Sequence changes in a minibinder against a DUF4136 domain-containing protein

The target was a DUF4136 domain-containing protein from Pseudomonadota.

Target sequence: MASICATVSACSTSLVVNADFPVPLVDPLPVRVGFLFDETFSTYAHEEKIPQQASYSIQIGEANVSLLSQLFTSMFVAAEPVVTLPLESAEQGRLDAVIKPELERFEFDVPIQRTDQFVEVWMQYQLRLYETDGQLIAEWPVTGYGKAEHGNRGAALNRAAVVAMREVGAEISTEFSAQPAVEYWLEEKQNESALSSDAGRNN

Starting binder sequence: MTEKERNERRVFKTLKRLNRELYDSDDDDAGGPRPGESPEDYAARVKRGARGLSPEARSALRFTNSLLERIRRL

In silico complex, binder last:
């Protein structure tokens, strides 16, 4: 049997990570944030050849955008996509900061010869918060870990990746205001708002 | 295998790969952990042996630091 096309198909795993990412109900922070997804982030793909197992092509960029667009929109009283940093002058007046995520590292394990039947995924994002003029406010890593029972290799890998990404979303939402530099910046913005409100009332 | 043990295994695997690339060696035993060496001690030793901080080396070390922090919480 001539199996050239079948051999190629049988030797590779191609996956587009996809999920419905529910967003927990949280009180939005009283700041207006642009989110900057560069091409590397929005088209992120992990390519890896594991000898005697498979070639893997794991596309994560759409899930990156889906997860973090939805998350940032829920975390802040206003959030919108931006394409440049520093922001254009009109955007600088409308927004308080820009957040730029990076998927820094994606690692996975698909066991072949073990009694342990779990597919695992590790994901590390780097978050960077900037003033609208491009000055860095803070940067910090966020990691997620997911495992899923091995069965259909692509489906298990997708489930493990989704678990890791949901953990990342939860960690971002809880760790953002706990970063010391972010906490200081938030206090500064809240003080500016309070002073402006008091000035208007005392006219 | 516990979540702690799975994450420890990933730390060792990441550090071993980084160390082998720094040595430019195909020896599977090159740069591995010593018997009984904790993941923290192995990470510190690999970091001391690194020359310069290539983007890949920085990424790998940052990743292992994050996993070590996760392990401490488990």
């Amino acid at each position: 049997m001539a199996s050239i096309c079948a051999t190629v198909s049988a030797c590779s795993t191609s996956l587009v990570v996809n999920a419905d990412f529910p967003v927990p109900l949280v009180d939005p922070l009283p700041v207006r944030v642009g989110f900057l997804f560069d091409e590397t982030f929005s088209t992120y793909a992990h390519e890896e050849k594991i000898p005697q197992q498979a070639s893997y092509s794991i596309q994560i960029g759409e899930a990156n955008v889906s997860l973090l667009s939805q998350l940032f929109t829920s975390m802040f009283v206003a959030a919108e996509p931006v394409v440049t940093l520093p922001l254009e002058s009109a955007e600088q007046g409308r927004l308080d900061a820009v957040i730029k995520p990076e998927l820094e590292r994606f690692e996975f394990d698909v066991p072949i010869q073990r009694t342990d039947q779990f597919v695992e995924v590790w994901m590390q994002y780097q978050l960077r918060l900037y003033e609208t003029d491009g000055q860095l406010i803070a940067e910090w890593p966020v990691t997620g870990y997911g495992k899923a029972e091995h069965g259909n290799r692509g489906a298990a890998l997708n489930r493990a990746a989704v678990v890791a990404m949901r953990e990342v979303g939860a960690e971002i939402s809880t760790e953002f205001s706990a970063q010391p530099a972010v906490e200081y910046w938030l206090e500064e913005k809240q003080n500016e708002s309070a002073l402006s409100s008091d000035a208007g009332r005392n006219n | 295998m516990t979540e702690k043990e799975r994450n420890e295994r990933r730390v060792f695997k990441t550090l071993k790969r980084l160390n082998r690339e720094l040595y430019d060696s195909d020896d599977d035993d090159a740069g591995g952990p010593r018997p009984g060496e904790s993941p923290e001690d192995y990470a510190a030793r690999v970091k001391r042996g690194a020359r310069g901080l290539s983007p890949e080396a920085r990424s790998a070390l940052r990743f292992t630091n994050s996993l070590l922090e996760r392990i401490r919480r488990l």

Every structure and every effect on binding described here was predicted by computation, not measured.

1. The predicted verdict on L67W was much weaker binding than that of the starting design, which served as the baseline. In the binder's third helix, L67 had rested against W122 on a strand of the target, and with tryptophan there the binder could not be placed reliably. Both side chains are hydrophobic, so the likely difficulty was fitting a broad, rigid ring into a space suited to leucine.

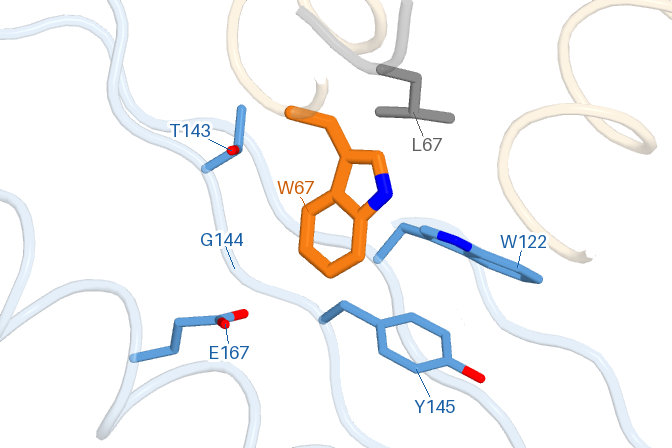
L67W is shown with target W122, T143, Y145 and E167, with the old side chain in gray, the new one in orange and target residues in blue. Here and below, any dashes link polar atoms that lie close in one sampled model; some don't hold up in repeat predictions, and the text doesn't count them.

2. With M1L and A60L, the binder was predicted to rank far below the baseline. Binder M1, in a loop, had no consistent contact with the target, while A60 in the third helix only grazed target R105. The variant had no dependable binding mode. Leucine may have crowded a gap that accommodated alanine, although the two changes were not separated.

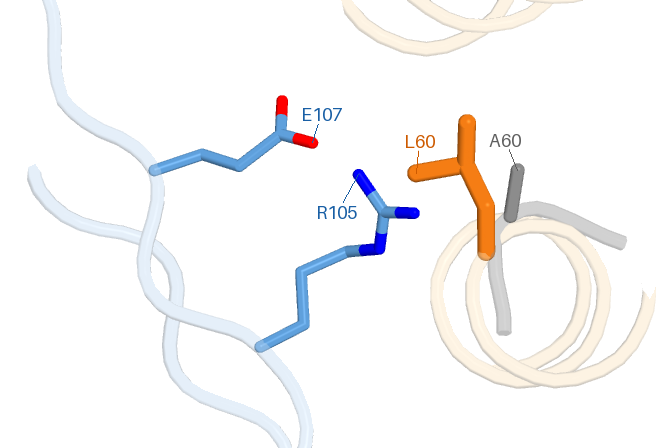
A60L is shown near target R105 and E107, with the variant superimposed on the baseline pose.

3. The variant carrying M1I and F63Q was computed to bind far more weakly than the baseline. Whereas M1 had no regular partner, F63 in the binder's third helix had lain against target R105, E107, W122 and Q124. No convincing complex emerged for the variant. Replacing a broad nonpolar ring with a flexible amide was the more plausible cause, but M1I could have contributed.

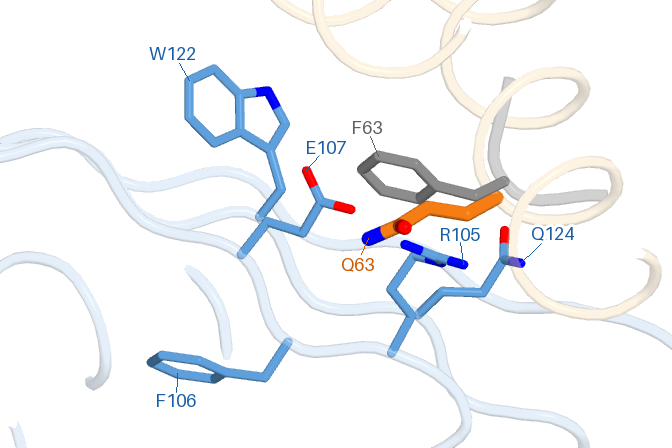
F63Q is overlaid on the baseline pose beside target R105, E107, W122 and Q124.

4. When R62M and F63E were introduced into the baseline, predicted binding declined sharply. Binder R62, also in the third helix, had leaned on target E104 and formed a salt bridge with it. Methionine cannot supply that charge, and glutamate at position 63 would exchange the ring for an acid near target E107. Either change might explain why the binder's placement became uncertain.

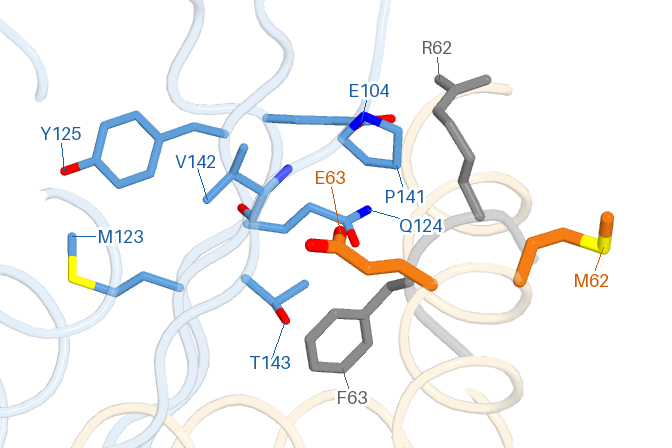
F63E and R62M are shown with target E104, Q124, P141 and T143, after superposition on the baseline pose.

5. For T14V, the computed verdict was a large loss of binding. T14, in the binder's first helix, had no persistent contact with the target, yet the valine variant yielded no reliable complex. Valine is close to threonine in shape but has a methyl group in place of the hydroxyl. The baseline contacts did not explain why this mattered so much.

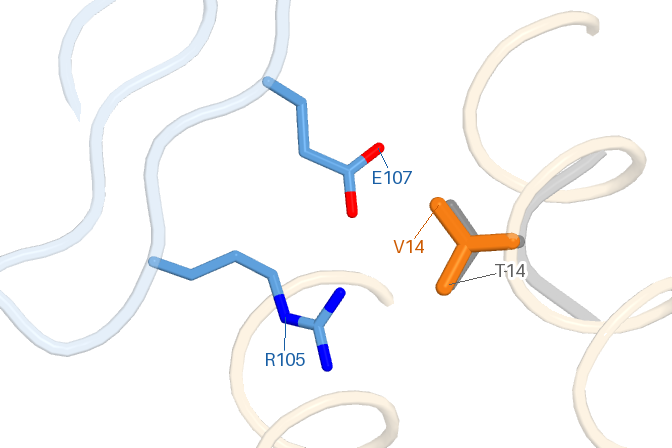
T14V is shown near target R105 and E107, with the variant aligned to the baseline pose.

6. With F63K alone, the binder fell far below the baseline in predicted binding. The packing of F63 against target R105, E107, W122 and Q124 gave way to an uncertain arrangement of the two chains. Although lysine could in principle pair with target E107, the result suggested that this patch needed a flat nonpolar surface more than a complementary charge.

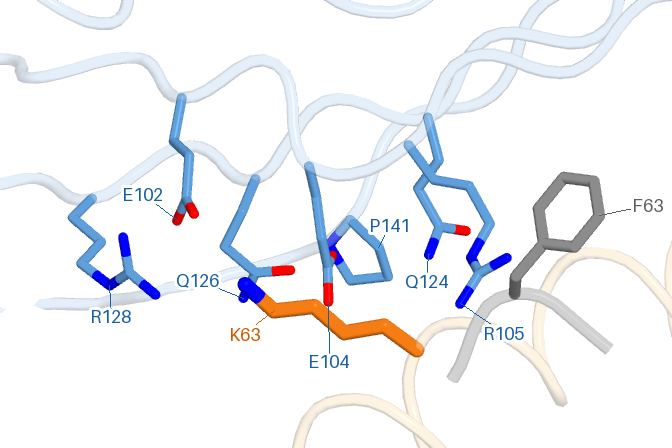
F63K is superimposed on the baseline pose alongside target E104, R105, Q124 and Q126.

7. The F63Y variant was predicted to bind much more weakly than the baseline. Tyrosine preserved the ring that had met target W122 and its neighbours, adding only a hydroxyl, but the binder still lost its well-defined position. Aromatic character was evidently insufficient. The site may have lacked room at the tip of the ring, or a partner for a buried polar group.

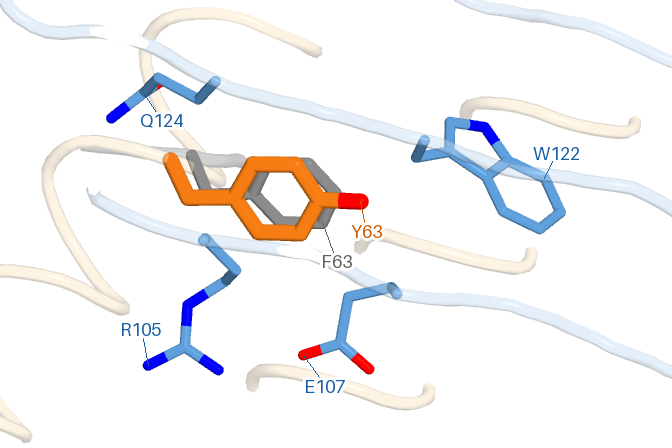
F63Y is shown among target R105, E107, W122 and Q124.

8. When R6M and R62H were made together, modelled binding dropped steeply. In the binder's first helix, R6 had formed salt bridges with target D116 and E120 and lain against F118 and E120, though close to the like charge of target K147. Methionine is neutral, and the shorter, mostly uncharged histidine would be a poor substitute for R62 opposite target E104. Lost charge pairing at either site could account for the absence of a credible complex.

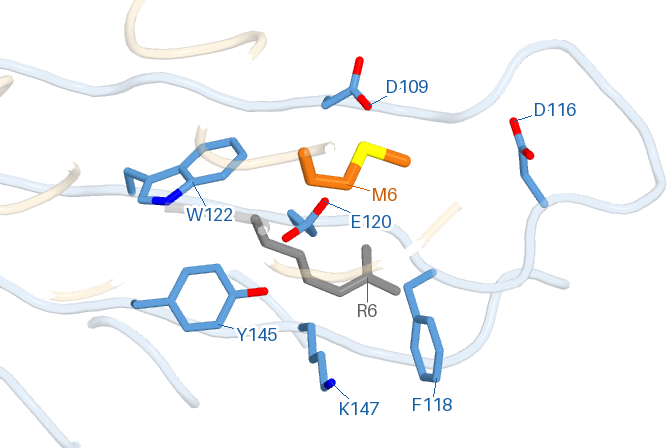
R6M is shown with target D116, F118, E120 and K147.

9. The predicted verdict on N7T was essentially unchanged binding. N7, in the binder's first helix, had made a hydrogen bond to target W122, whereas threonine only brushed that residue. The bond therefore appeared to contribute little, at least with another small polar side chain in its place. The change brought no clear advantage and was not carried forward.

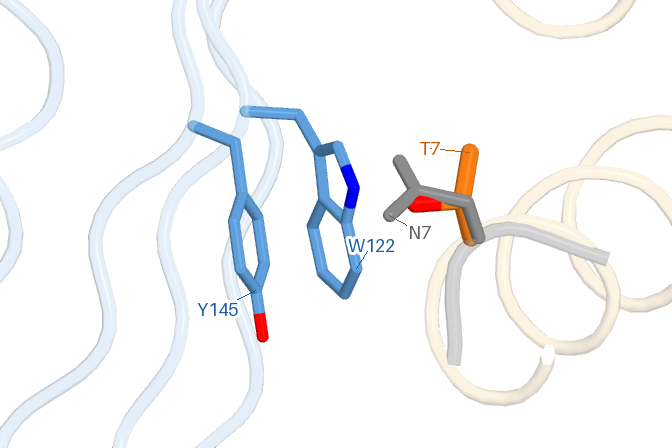
N7T is shown beside target W122 and Y145.

10. With S66W and R73K, the binder was expected to bind far less well than the baseline. Both positions lay in its third helix, where S66 had been hydrogen-bonded to target Q124 and R73 had no lasting contact. The variant could not be positioned with any certainty. Tryptophan probably sacrificed that bond and crowded a close approach to the target strand, although an effect of R73K could not be excluded.

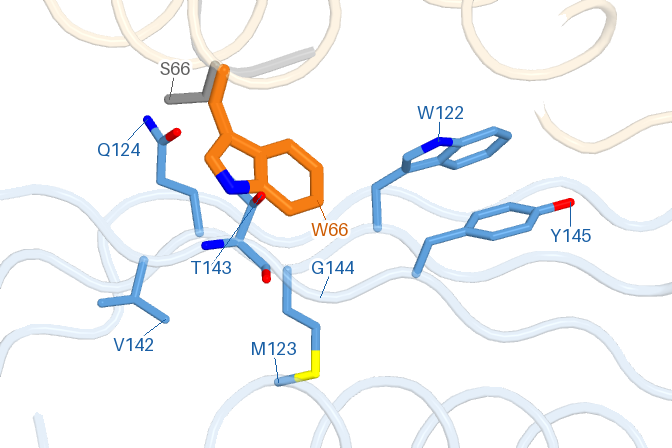
S66W is overlaid on the baseline pose near target W122, Q124, T143 and Y145.

11. The variant combining R6Q and R62E was computed to bind much more weakly than the baseline. Glutamine could not reproduce the salt bridges from binder R6 to target D116 and E120, and glutamate at position 62 would set a negative charge against target E104. No trustworthy complex was obtained. As in variant 8, the result suggested that these acidic sites favored positive partners, without showing which arginine mattered more.

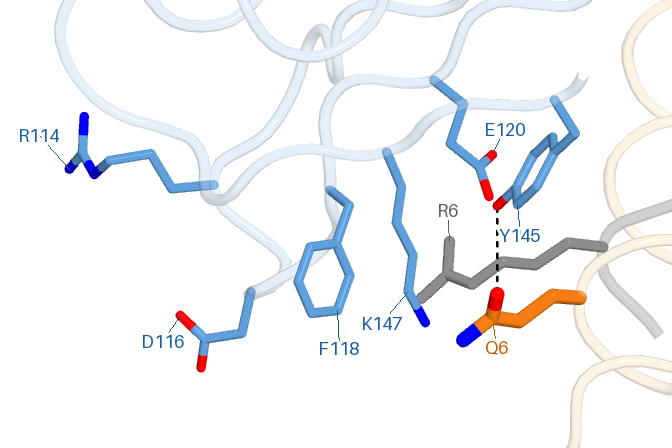
R6Q is shown with target R114, D116, F118, E120 and K147.

12. When R9F and A60V were introduced, predicted binding fell substantially. R9, in the binder's first helix, had formed a salt bridge with target E120, which phenylalanine cannot make. Valine added bulk where A60 had lightly met target R105, and it is also less suited to a helix than alanine. The binding mode became uncertain, and either change could have been responsible.

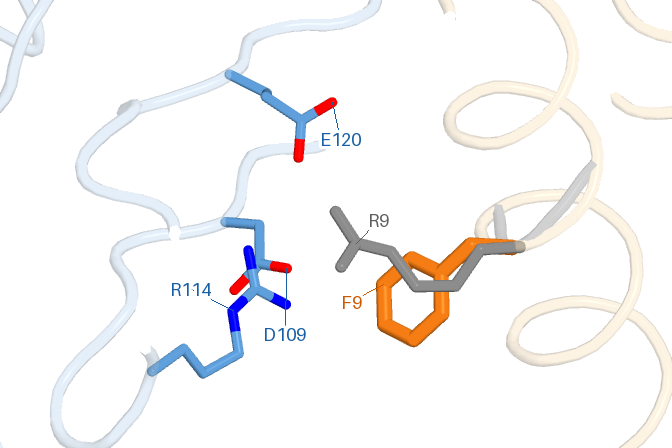
R9F is shown near target D109, R114 and E120, with the variant placed on the baseline pose.

13. For R10Y with R62H, the computed verdict was much poorer binding. From the binder's first helix, R10 had formed a salt bridge with target E107, hydrogen-bonded to the backbone of F108 and rested against W122. Tyrosine might retain some packing but not the charge pairing, and the variant had no well-supported placement. Since R62H had also been part of variant 8, the loss could not be assigned to R10Y alone.

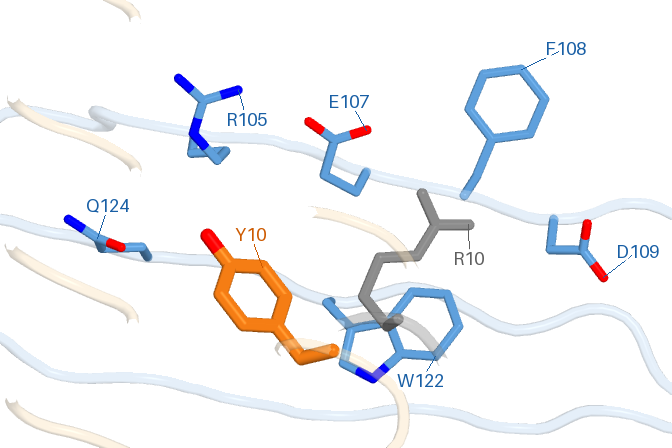
R10Y is shown among target E107, F108, D109 and W122.

14. With L67R, the binder was predicted to rank far beneath the baseline, which was still the starting design. The contact of leucine with target W122 gave way to an ill-defined complex. Arginine can stack on tryptophan, but here its length and charge were probably hard to accommodate. Together with L67W, this pointed to a preference for a compact aliphatic side chain.

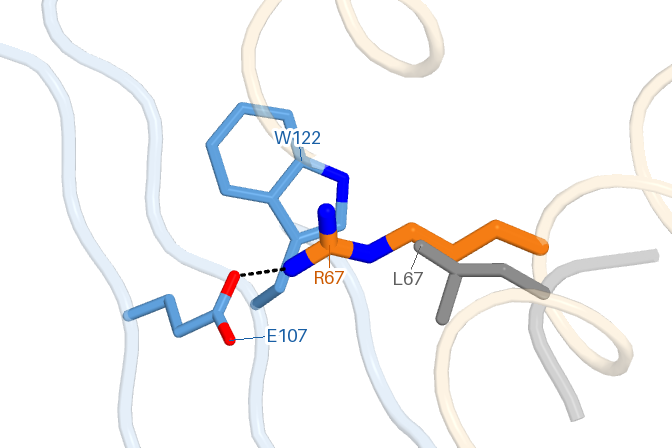
L67R is shown beside target E107 and W122.

15. The R17K variant was predicted to bind more strongly than the baseline. Neither arginine nor lysine at this position in the binder's first helix made sustained contact with the target, and both carry a positive charge. The contacts thus offered no explanation for the gain. R17K was retained, and this variant became the baseline.

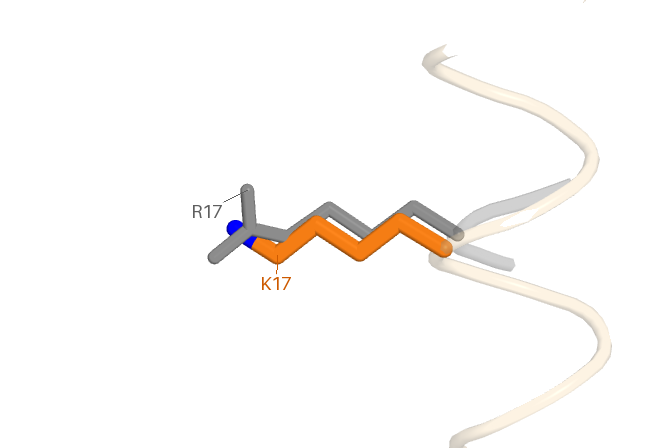
R17K is shown with no target residue near enough to be drawn.

16. When G31N and E56N were introduced into the baseline carrying R17K, predicted binding improved. Binder position 31, in a loop, had no regular target contact before or after. In the third helix, the salt bridge from E56 to target R105 was replaced by hydrogen bonding from N56 to the same residue, including a backbone interaction. The first helix also changed partners: binder R6 came to rest on target Y145, binder T14 hydrogen-bonded to target E107, and binder K17 formed a salt bridge with target E48. Meanwhile, binder E3 lost its contact with target Y145, and binder R6 parted from target D116 and F118. Removing a negative charge may have suited this largely acidic surface while keeping R105 engaged, but the contribution of G31N was not isolated. Both changes were kept.

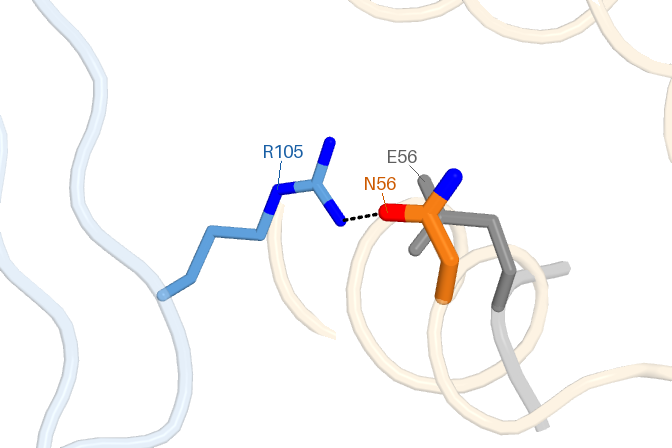
E56N is shown with target R105.

The best design overall carried R17K, G31N and E56N. It was predicted to bind far better than the starting design, and its interface was modelled with confidence.

Final binder sequence: MTEKERNERRVFKTLKKLNRELYDSDDDDANGPRPGESPEDYAARVKRGARGLSPNARSALRFTNSLLERIRRL

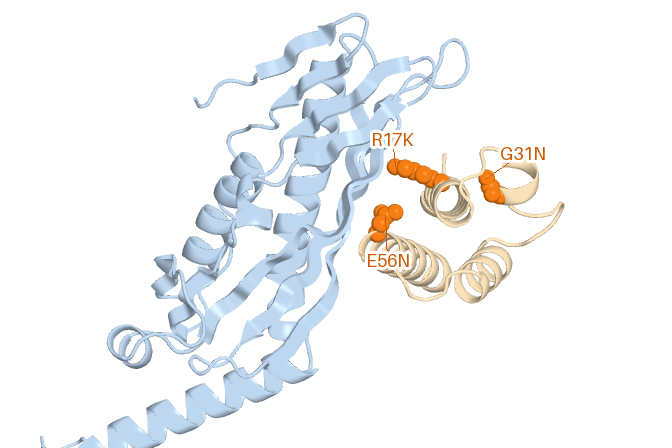
The whole final complex is shown with the target in pale blue, the binder in pale orange and the side chains that differ from the start as orange spheres.

Taken together, the predictions favored a closely fitted nonpolar centre, presented by the binder's third helix to the target's strands around W122. Single changes gave the clearest evidence: phenylalanine at position 63 was strongly preferred to tyrosine or lysine, and leucine at 67 to tryptophan or arginine. Small residues nearby, binder A60 and S66, also appeared preferable, although they were enlarged only in paired changes.

Around that centre, the predictions favored positive side chains opposite the target's acids. In the final model, binder R9 paired with target E120, R10 with E107 and D109, K13 with D109, K17 with E48, R62 with E104, and R70 with E167 on a target helix, while binder R6 lay against target W122 and Y145. The individual worth of these salt bridges was not established. Neutral polar residues supplied hydrogen bonds, from binder T14 to target E107, N56 and S59 to R105, and S66 to Q124. Binder position 7 accepted either asparagine or threonine.

For a new binder, the predictions therefore favored keeping F63 and L67, the surrounding basic residues with lysine at 17, and the N31 and N56 pair. They argued against added bulk or polarity at the centre, valine in place of T14 and, less directly, removing or reversing the positive charges that faced the target's acidic residues.